# Design review of a minibinder for glycine cleavage system H protein

Target, the glycine cleavage system H protein from Streptomycetaceae: MSKIPTDLRYAMSHEWARSEADGTVTVGLSDHAQKDLGEIWFVDTRIGTVLAKGDIAGLVESVEAVLDVCAPIGGEVIAVNGVLDDRPESINTDPYGAWIFKLKPSNRAELDELLDAAGYRAAVYG

Starting binder: MKIYKPKSKAIDKYLEENPGADLKFSEEEKKEYKKLRKEAKEEYDKIFPDKKSKEYWVSLRDKLLELKAKLKEKEFKKYLKKKR

This is the structural model for those sequences.
Amino acid sequence: MSKIPTDLRYAMSHEWARSEADGTVTVGLSDHAQKDLGEIWFVDTRIGTVLAKGDIAGLVESVEAVLDVCAPIGGEVIAVNGVLDDRPESINTDPYGAWIFKLKPSNRAELDELLDAAGYRAAVYG
Amino acid sequence: MKIYKPKSKAIDKYLEENPGADLKFSEEEKKEYKKLRKEAKEEYDKIFPDKKSKEYWVSLRDKLLELKAKLKEKEFKKYLKKKR
Repeated sequence: MSKIPTDLRYAMSHEWARSEADGTVTVGLSDHAQKDLGEIWFVDTRIGTVLAKGDIAGLVESVEAVLDVCAPIGGEVIAVNGVLDDRPESINTDPYGAWIFKLKPSNRAELDELLDAAGYRAAVYG
Repeated sequence: MKIYKPKSKAIDKYLEENPGADLKFSEEEKKEYKKLRKEAKEEYDKIFPDKKSKEYWVSLRDKLLELKAKLKEKEFKKYLKKKR
């Protein structure tokens, strides 16, 4: 079964969101998503753009598939994880450490619209 | 969920008629894809310099799926030759 940390929020599109002490939000892909996608070979992220909740923020690509990575909340993409340019498979081995991008939120209340771990587990396995 | 996979009517029809067939990328085709993908992205970025636009990302995804479909059809033809 997939690991689902209890300290994160989750979108139905399988992004996890971590609220940071500085008010930014860190975003990655869940363990479920990386297992479904397979071995990840490329990550391309849309930096420097203000996105609405659900907008495409980038692409994560395995050899046989492409995943749209969407903004779990609205905000400006202020950072991308440069490690993924060289080691995109970090998402497979450490999905909750291998963050993809960071947002400066437009409206932090949108975090409350995301699933907690129990809700996400029910959505994936229910 | 927005996971996209390449589609081919010829391969889909073959798999319907031959349910035991298993078409996977070979290790050589994975290497070829990585090379072609890097080249395609470099050329694509010259044509579409505005990476902030949604259009860039949607069309890039479509281009990458097209590349995967072409490679998969190439492997399918090799698979058919081996079956003979």

All structures and outcomes here are model predictions, and none has been checked by experiment.

## Trial 1: binder positions 4, 37 and 61

The binder received phenylalanine in place of Tyr4, tyrosine in place of Arg37 and threonine in place of Arg61. It scored far below the parent sequence, here the starting design, and was dropped.

No reliable bound structure emerged. In the parent, loop residue Tyr4 had hydrogen-bonded to target Asp68, Arg37 in helix 2 had formed salt bridges with target Asp44 and Glu61, and Arg61 in helix 3 had paired with target Asp68. Removing two positive charges and a hydroxyl opposite these acids plausibly explained the loss, though no single mutation could be blamed.

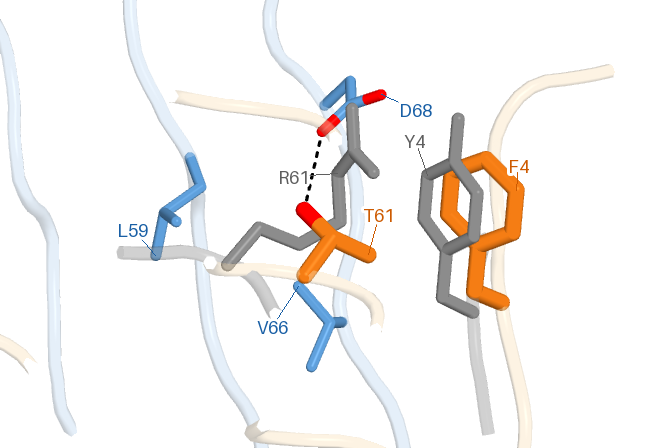
Phenylalanine in place of Tyr4 and threonine in place of Arg61, with old side chains in gray, new ones in orange and target Leu59, Val66 and Asp68 in blue. In every panel, a dashed line is a polar contact in that particular model; the description keeps to bonds found in a majority of the models.

## Trial 2: binder positions 24 and 38

With serine in place of Lys24 and alanine in place of Lys38, predicted binding was essentially unchanged, and the parent sequence stayed.

Loop residue Lys24 had only grazed target Glu64, Lys38 in helix 2 had no lasting partner, and neither replacement engaged the target. Binder Arg37 lost its salt bridge with target Asp44, among other shifts, at no evident net cost.

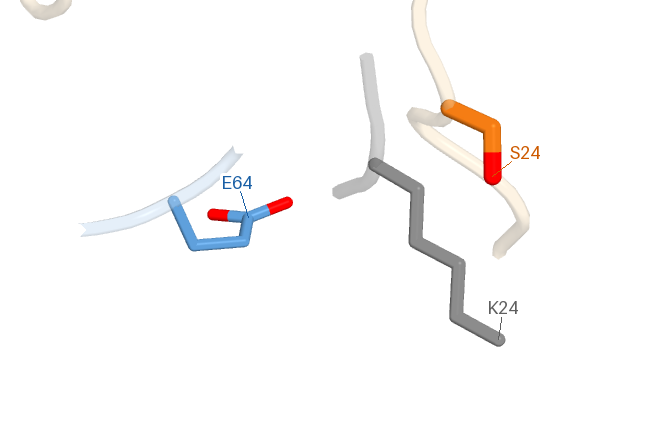
Serine in place of Lys24, near target Glu64.

## Trial 3: binder position 41

Isoleucine in place of Lys41, in helix 2, improved predicted binding, and the variant became the parent sequence.

The lysine had formed a salt bridge with target Asp44, which isoleucine merely brushed. Elsewhere, binder Tyr33 gained packing on target Phe42, and binder Lys52 on target Arg46 and Thr49, while other contacts faded. These exchanges did not clearly explain the gain. Exposed salt bridges compete with water, so this one may have been worth little.

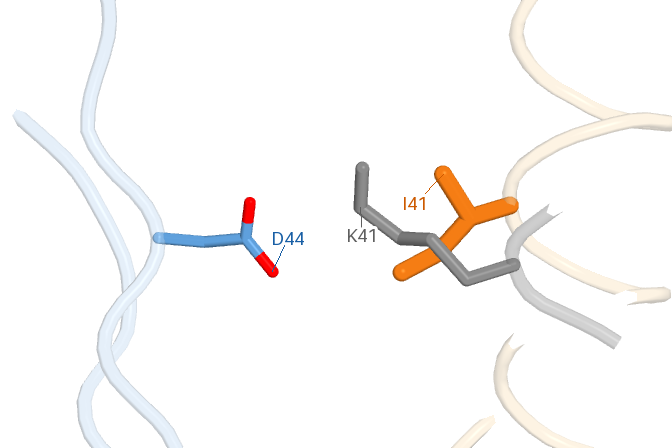
Isoleucine in place of Lys41, beside target Asp44.

## Trial 4: binder position 68

Histidine in place of Lys68, in helix 3, made a poorer predicted binder and was not kept.

The lysine had lain against target Glu61 and Val66, forming a salt bridge with the former and hydrogen bonds to the backbone of target Ser62 and Val63. Histidine kept only hydrogen bonds to that glutamate and the valine 63 backbone. Shorter and mostly neutral, it probably could not serve several acceptors as a flexible ammonium group could.

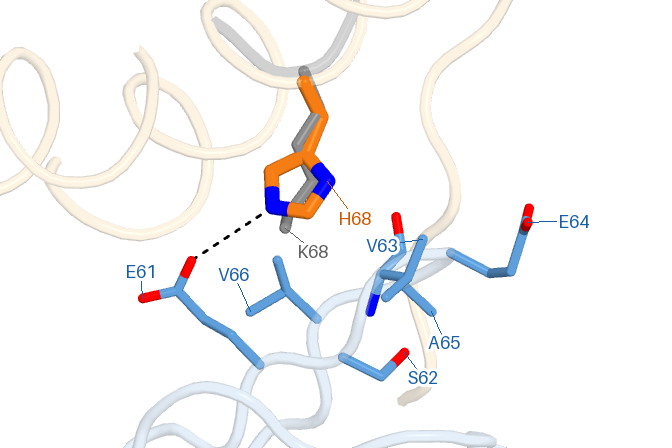
Histidine in place of Lys68, with target residues Glu61 through Val66.

## Trial 5: binder positions 30 and 61

Phenylalanine in place of Lys30 and histidine in place of Arg61 together reduced predicted binding, leaving the parent sequence as it was.

From helix 2, the phenylalanine kept the lysine's packing on target Trp41 and added target Phe42. The histidine still rested on target Leu59 and Val66, but a hydrogen bond replaced the salt bridge with target Asp68, and binder Lys2 lost its backbone bond to that aspartate. A weaker hold there may have outweighed the aromatic contact.

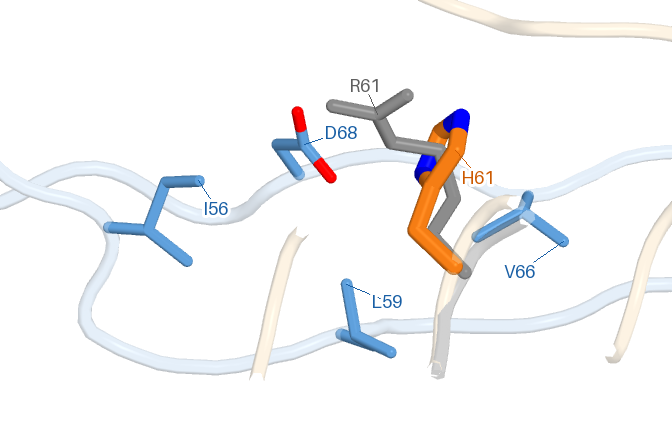
Histidine in place of Arg61, with target Ile56, Leu59, Val66 and Asp68.

## Trial 6: binder positions 2 and 52

Arginine in place of Lys2 and proline in place of Lys52 brought a predicted gain, and both were carried forward.

In the N-terminal loop, the arginine preserved the backbone hydrogen bond with target Asp68 and the packing on target Cys70, and reached target Ser13. The proline kept contact with target Arg46 but not Thr49. It may have stiffened the loop before helix 3 or eased repulsion from that arginine, but the two mutations were not separated.

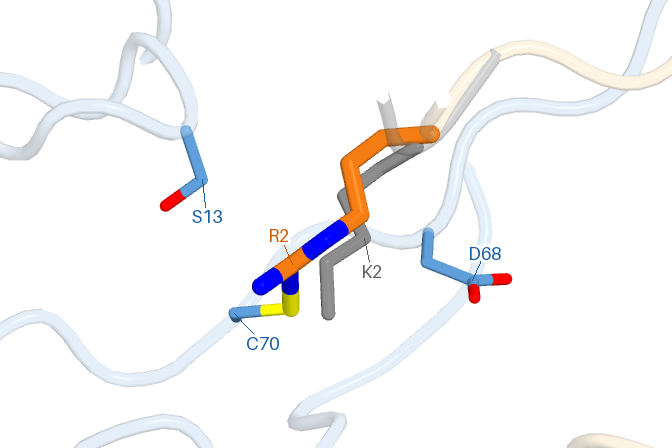
Arginine in place of Lys2, with target Ser13, Asp68 and Cys70.

## Trial 7: binder positions 7 and 83

A variant with glutamate in place of Lys7 and asparagine in place of Lys83 scored level with the parent sequence and was not adopted.

Neither position, one in the N-terminal loop and one at the end of helix 3, held a persistent target contact before or after. That probably explained why even a charge reversal was tolerated.

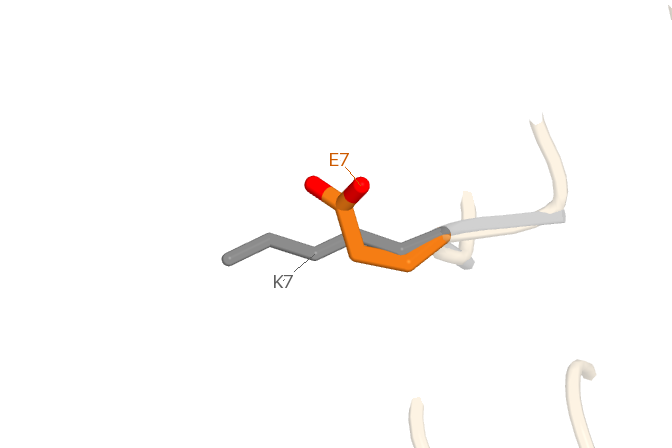
Glutamate in place of Lys7, with no target residue near enough to be drawn.

## Trial 8: binder positions 57 and 61

Helix 3 received tyrosine in place of Trp57 and leucine in place of Arg61. Predicted binding was reduced, and both were discarded.

The tryptophan had covered target Asp44, Arg46 and the stretch from Ile56 to Leu59. The smaller tyrosine kept that stretch and hydrogen-bonded to the backbone of target Ala57, but lost the first two residues. Leucine preserved packing on target Leu59 and Val66 without the salt bridge to target Asp68. Either the smaller footprint or the missing charge could have been responsible.

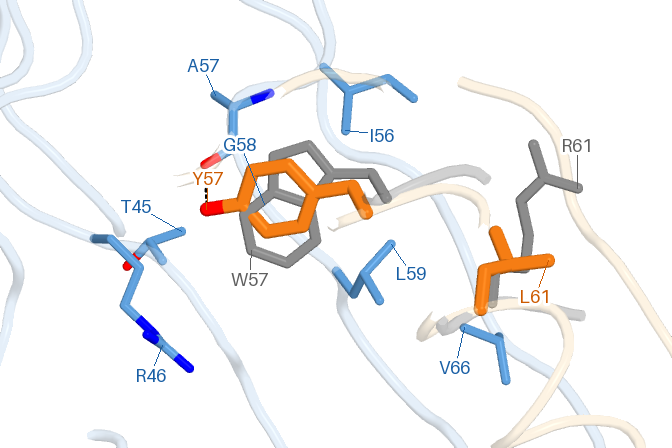
Tyrosine in place of Trp57 and leucine in place of Arg61, with target Thr45, Arg46, Ile56 through Leu59, and Val66.

## Trial 9: binder positions 2, 3 and 25

Tyrosine in place of Arg2, leucine in place of Ile3 and isoleucine in place of Phe25 gave a better predicted binder, which became the parent sequence.

The contacts of these loop residues offered little explanation. Tyrosine gave up the arginine's interactions and only skimmed target Val66 and Leu67. Leucine met the same target residues as before, Asp36, Leu37 and Leu67, while the new isoleucine kept target Trp41 but lost Val63. The binder may have settled better overall, since its Arg37 regained target Asp44 and its Trp57 regained target Thr45.

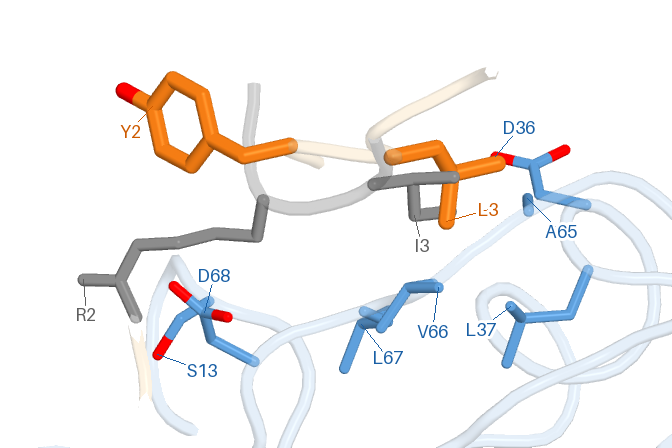
Tyrosine in place of Arg2 and leucine in place of Ile3, with target Ser13, Asp36, Leu37 and Ala65 through Asp68.

## Trial 10: binder positions 3 and 56

Alanine in place of Leu3 and glycine in place of Tyr56 produced a predicted loss, so neither was kept.

Alanine reached target Leu67 but no longer Asp36 or Leu37. In helix 3, glycine abolished the tyrosine's packing and hydrogen bond with target Arg46. Both mutations removed contact surface, and glycine may also have loosened the helix.

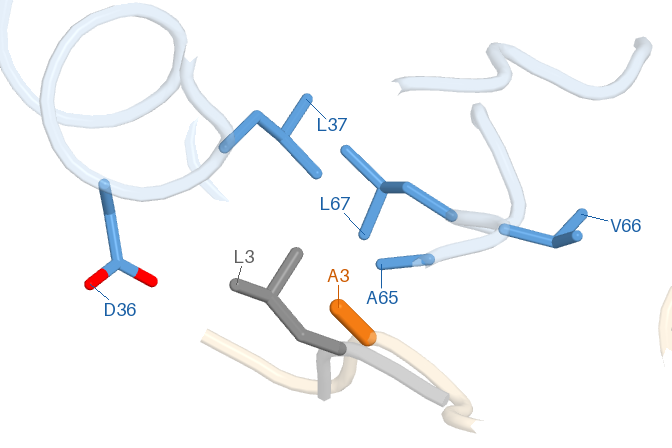
Alanine in place of Leu3, with target Asp36, Leu37, Ala65, Val66 and Leu67.

## Trial 11: binder position 61

With serine in place of Arg61 as its only mutation, the variant scored below the parent sequence and was set aside.

Serine touched target Leu59 but lost both the packing on target Val66 and the salt bridge with target Asp68. This isolated the arginine's value. Its long stem and charged tip seemed to suit hydrophobic residues bordered by an acid, consistent with the losses in variants carrying threonine, histidine or leucine here.

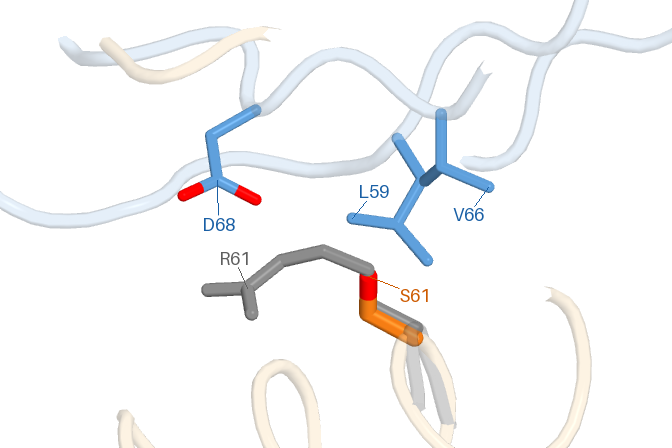
Serine in place of Arg61, with target Leu59, Val66 and Asp68.

## Trial 12: binder positions 60 and 64

Glycine in place of Leu60 and tyrosine in place of Leu64 caused a large predicted loss, and the parent sequence stood.

These helix 3 leucines had rested on target Leu59 and Glu61, respectively. The variant could not be placed on the target with confidence, so its contacts were unknown. Glycine might have left a gap and weakened the helix, while tyrosine might have crowded the interface.

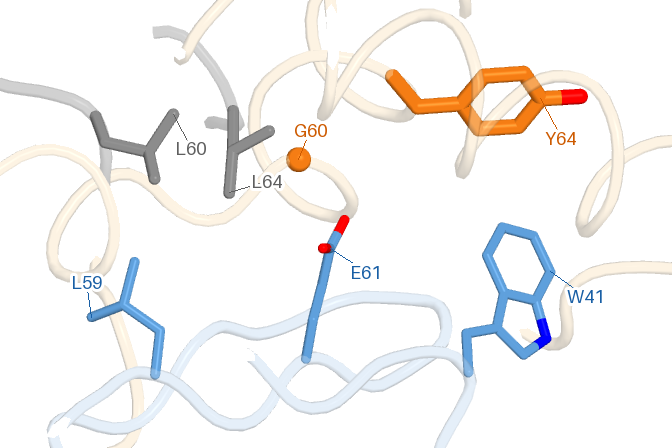
Glycine in place of Leu60 and tyrosine in place of Leu64, overlaid on the parent's pose with target Trp41, Leu59 and Glu61.

## Trial 13: binder positions 4, 65 and 68

Phenylalanine in place of Tyr4, arginine in place of Leu65 and tyrosine in place of Lys68 made a much poorer predicted binder, which was dropped.

Position 4 lost its backbone hydrogen bond with target Val66, while the arginine in helix 3 packed on that valine and bonded to its backbone. The new tyrosine gained packing, including on target Trp41, but forfeited the salt bridge with target Glu61 and the bond to the backbone of target Val63. The added packing apparently did not make up for the disrupted polar interactions.

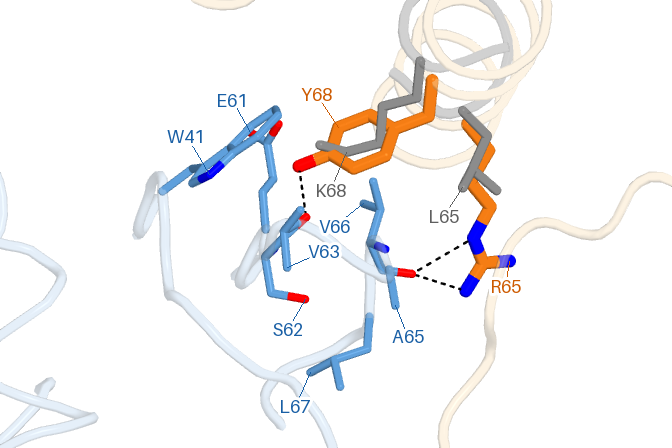
Arginine in place of Leu65 and tyrosine in place of Lys68, with target Trp41, Glu61 through Val63, and Ala65 through Leu67.

## Trial 14: binder positions 3 and 25

Isoleucine in place of Leu3 and phenylalanine in place of Ile25 restored two starting residues. Predicted binding was reduced, and the parent sequence remained.

Position 3 lost target Leu67, and position 25 moved from target Trp41 to Val63. The contacts that binder Arg37 and Trp57 had regained in trial 9 also disappeared. Because binder Tyr2 was still present, Leu3, Ile25 or both probably contributed to that earlier gain.

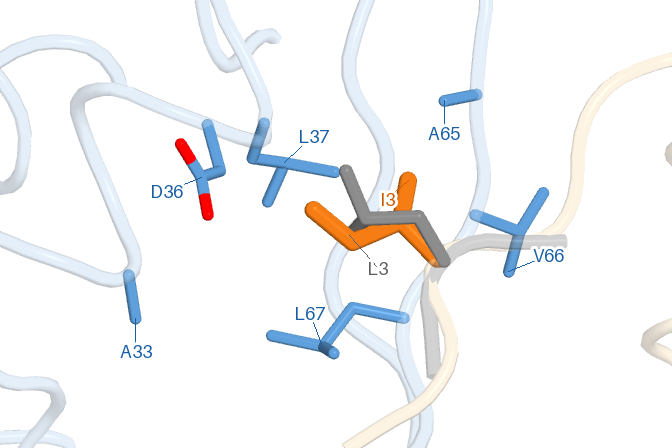
Isoleucine in place of Leu3, with target Ala33, Asp36, Leu37 and Ala65 through Leu67.

## Trial 15: binder positions 4, 41 and 52

The variant with phenylalanine in place of Tyr4, lysine in place of Ile41 and lysine in place of Pro52 scored far below the parent sequence and was not retained.

The phenylalanine kept the backbone bond with target Val66. Lys41 recovered its salt bridge with target Asp44, and Lys52 hydrogen-bonded to target Arg46 and Gly48. However, binder Asp45 lost its salt bridge with target Arg46, and binder Ile25 left target Trp41. The contacts hardly accounted for so large a loss, though it agreed with trials 3 and 6, where these lysines had been replaced.

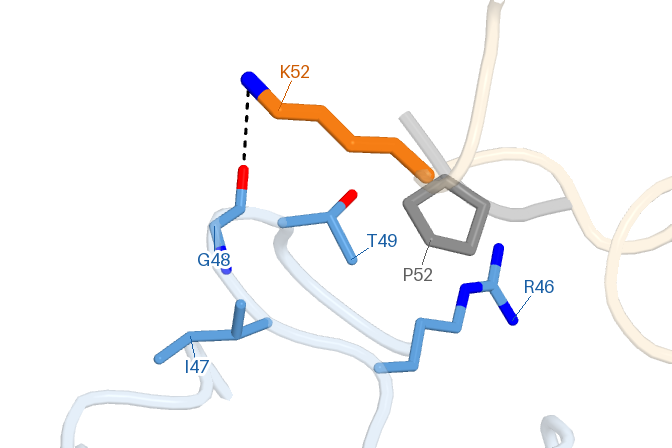
Lysine in place of Pro52, with target Arg46, Ile47, Gly48 and Thr49.

## Trial 16: binder position 4

On its own, phenylalanine in place of Tyr4 left predicted binding about the same, and the parent sequence kept its tyrosine.

The backbone hydrogen bond with target Val66 survived, and the ring packed on that valine. The hydroxyl thus appeared dispensable in this parent, pointing to the accompanying mutations as the likelier causes of the losses in trials 13 and 15.

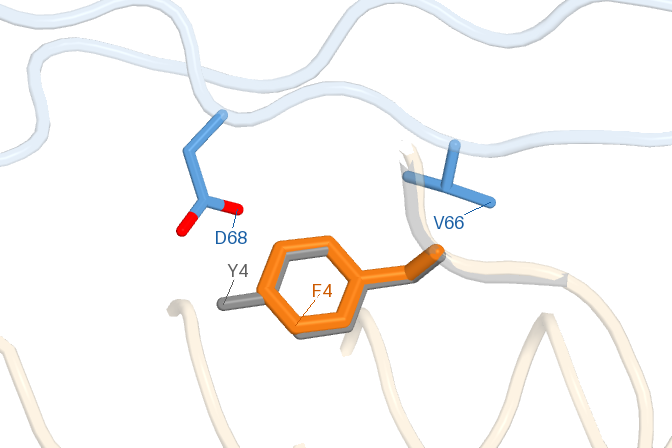
Phenylalanine in place of Tyr4, with target Val66 and Asp68.

## Trial 17: binder positions 2 and 65

Predicted binding was reduced by aspartate in place of Tyr2 together with glutamate in place of Leu65, and neither was carried forward.

Position 2 remained in only glancing contact with target Val66 and Leu67, whereas the glutamate lost the leucine's packing on that valine. The missing hydrophobic contact was a likely cause, though two new negative charges may also have suited this acidic surface poorly.

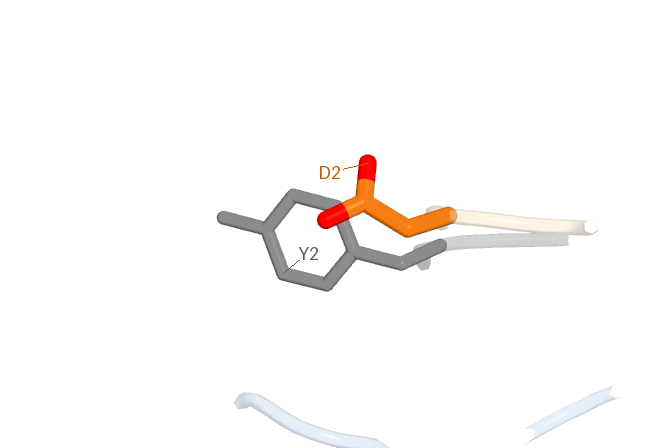
Aspartate in place of Tyr2, with no target residue within drawing range.

## Trial 18: binder positions 4 and 37

Phenylalanine in place of both Tyr4 and Arg37 gave a poorer predicted binder, so the parent sequence was retained.

Position 4 behaved as in trial 16. At position 37, the ring still packed on target Phe42, but the salt bridges with target Asp44 and Glu61 were gone. Since the first mutation had been neutral alone, losing the arginine probably caused the decline.

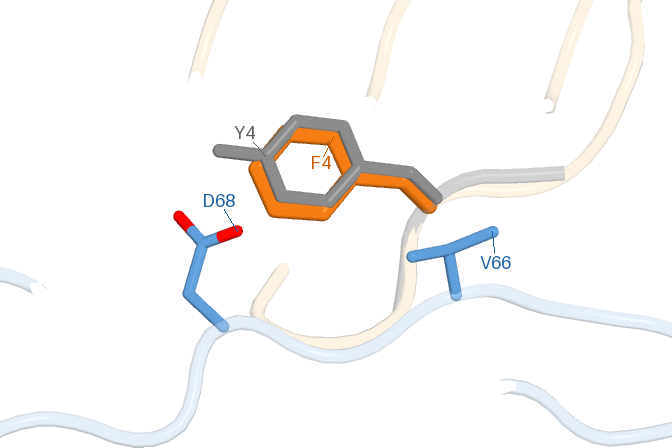
Phenylalanine in place of Tyr4, shown with target Val66 and Asp68.

## The final design and what the target favors

The best design came from trial 9 and carried Tyr2, Leu3, Ile25, Ile41 and Pro52. It scored far above the starting binder, with a confidently predicted interface.

Final binder: MYLYKPKSKAIDKYLEENPGADLKISEEEKKEYKKLRKEAIEEYDKIFPDKPSKEYWVSLRDKLLELKAKLKEKEFKKYLKKKR

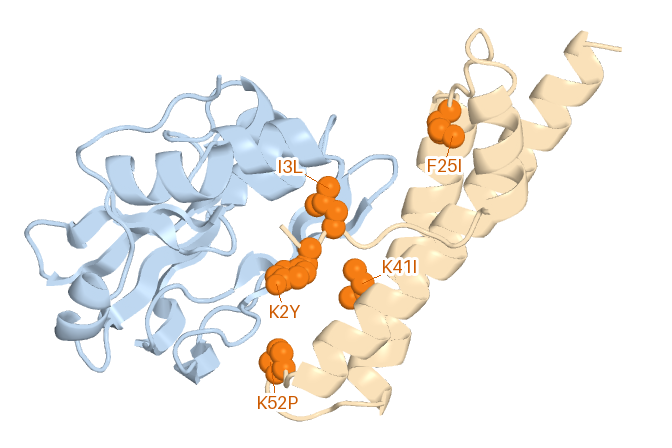
The final complex, with the target in pale blue, the binder in pale orange and side chains that differ from the start as orange spheres.

The predictions favored long, positively charged side chains at specific sites: binder Arg61 against target Asp68, binder Lys68 against target Glu61 and the neighboring backbone, and binder Arg37 between target Asp44 and Glu61. The first two were supported by single mutations, the third more indirectly. Not every salt bridge helped, since binder position 41 did better with isoleucine than lysine.

Hydrophobic packing surrounded these charges, although the evidence came from combined mutations. The favored binder placed the broad ring of Trp57 over target Ile56 through Leu59, and leucines 60, 64 and 65 on target Leu59, Glu61 and Val66. Its Leu3 met target Leu37 and Leu67, its Ile25 met target Trp41, and its Asp45, Pro52 and Tyr56 gathered around target Arg46. Binder position 4 supplied a backbone bond to target Val66 and accepted tyrosine or phenylalanine, while peripheral positions 7, 24, 38 and 83 tolerated the changes tried.

The predictions weighed against trading the three key positive residues for neutral ones, trimming packing residues to glycine or alanine, putting charge at binder position 65, and restoring lysines at binder positions 41 and 52.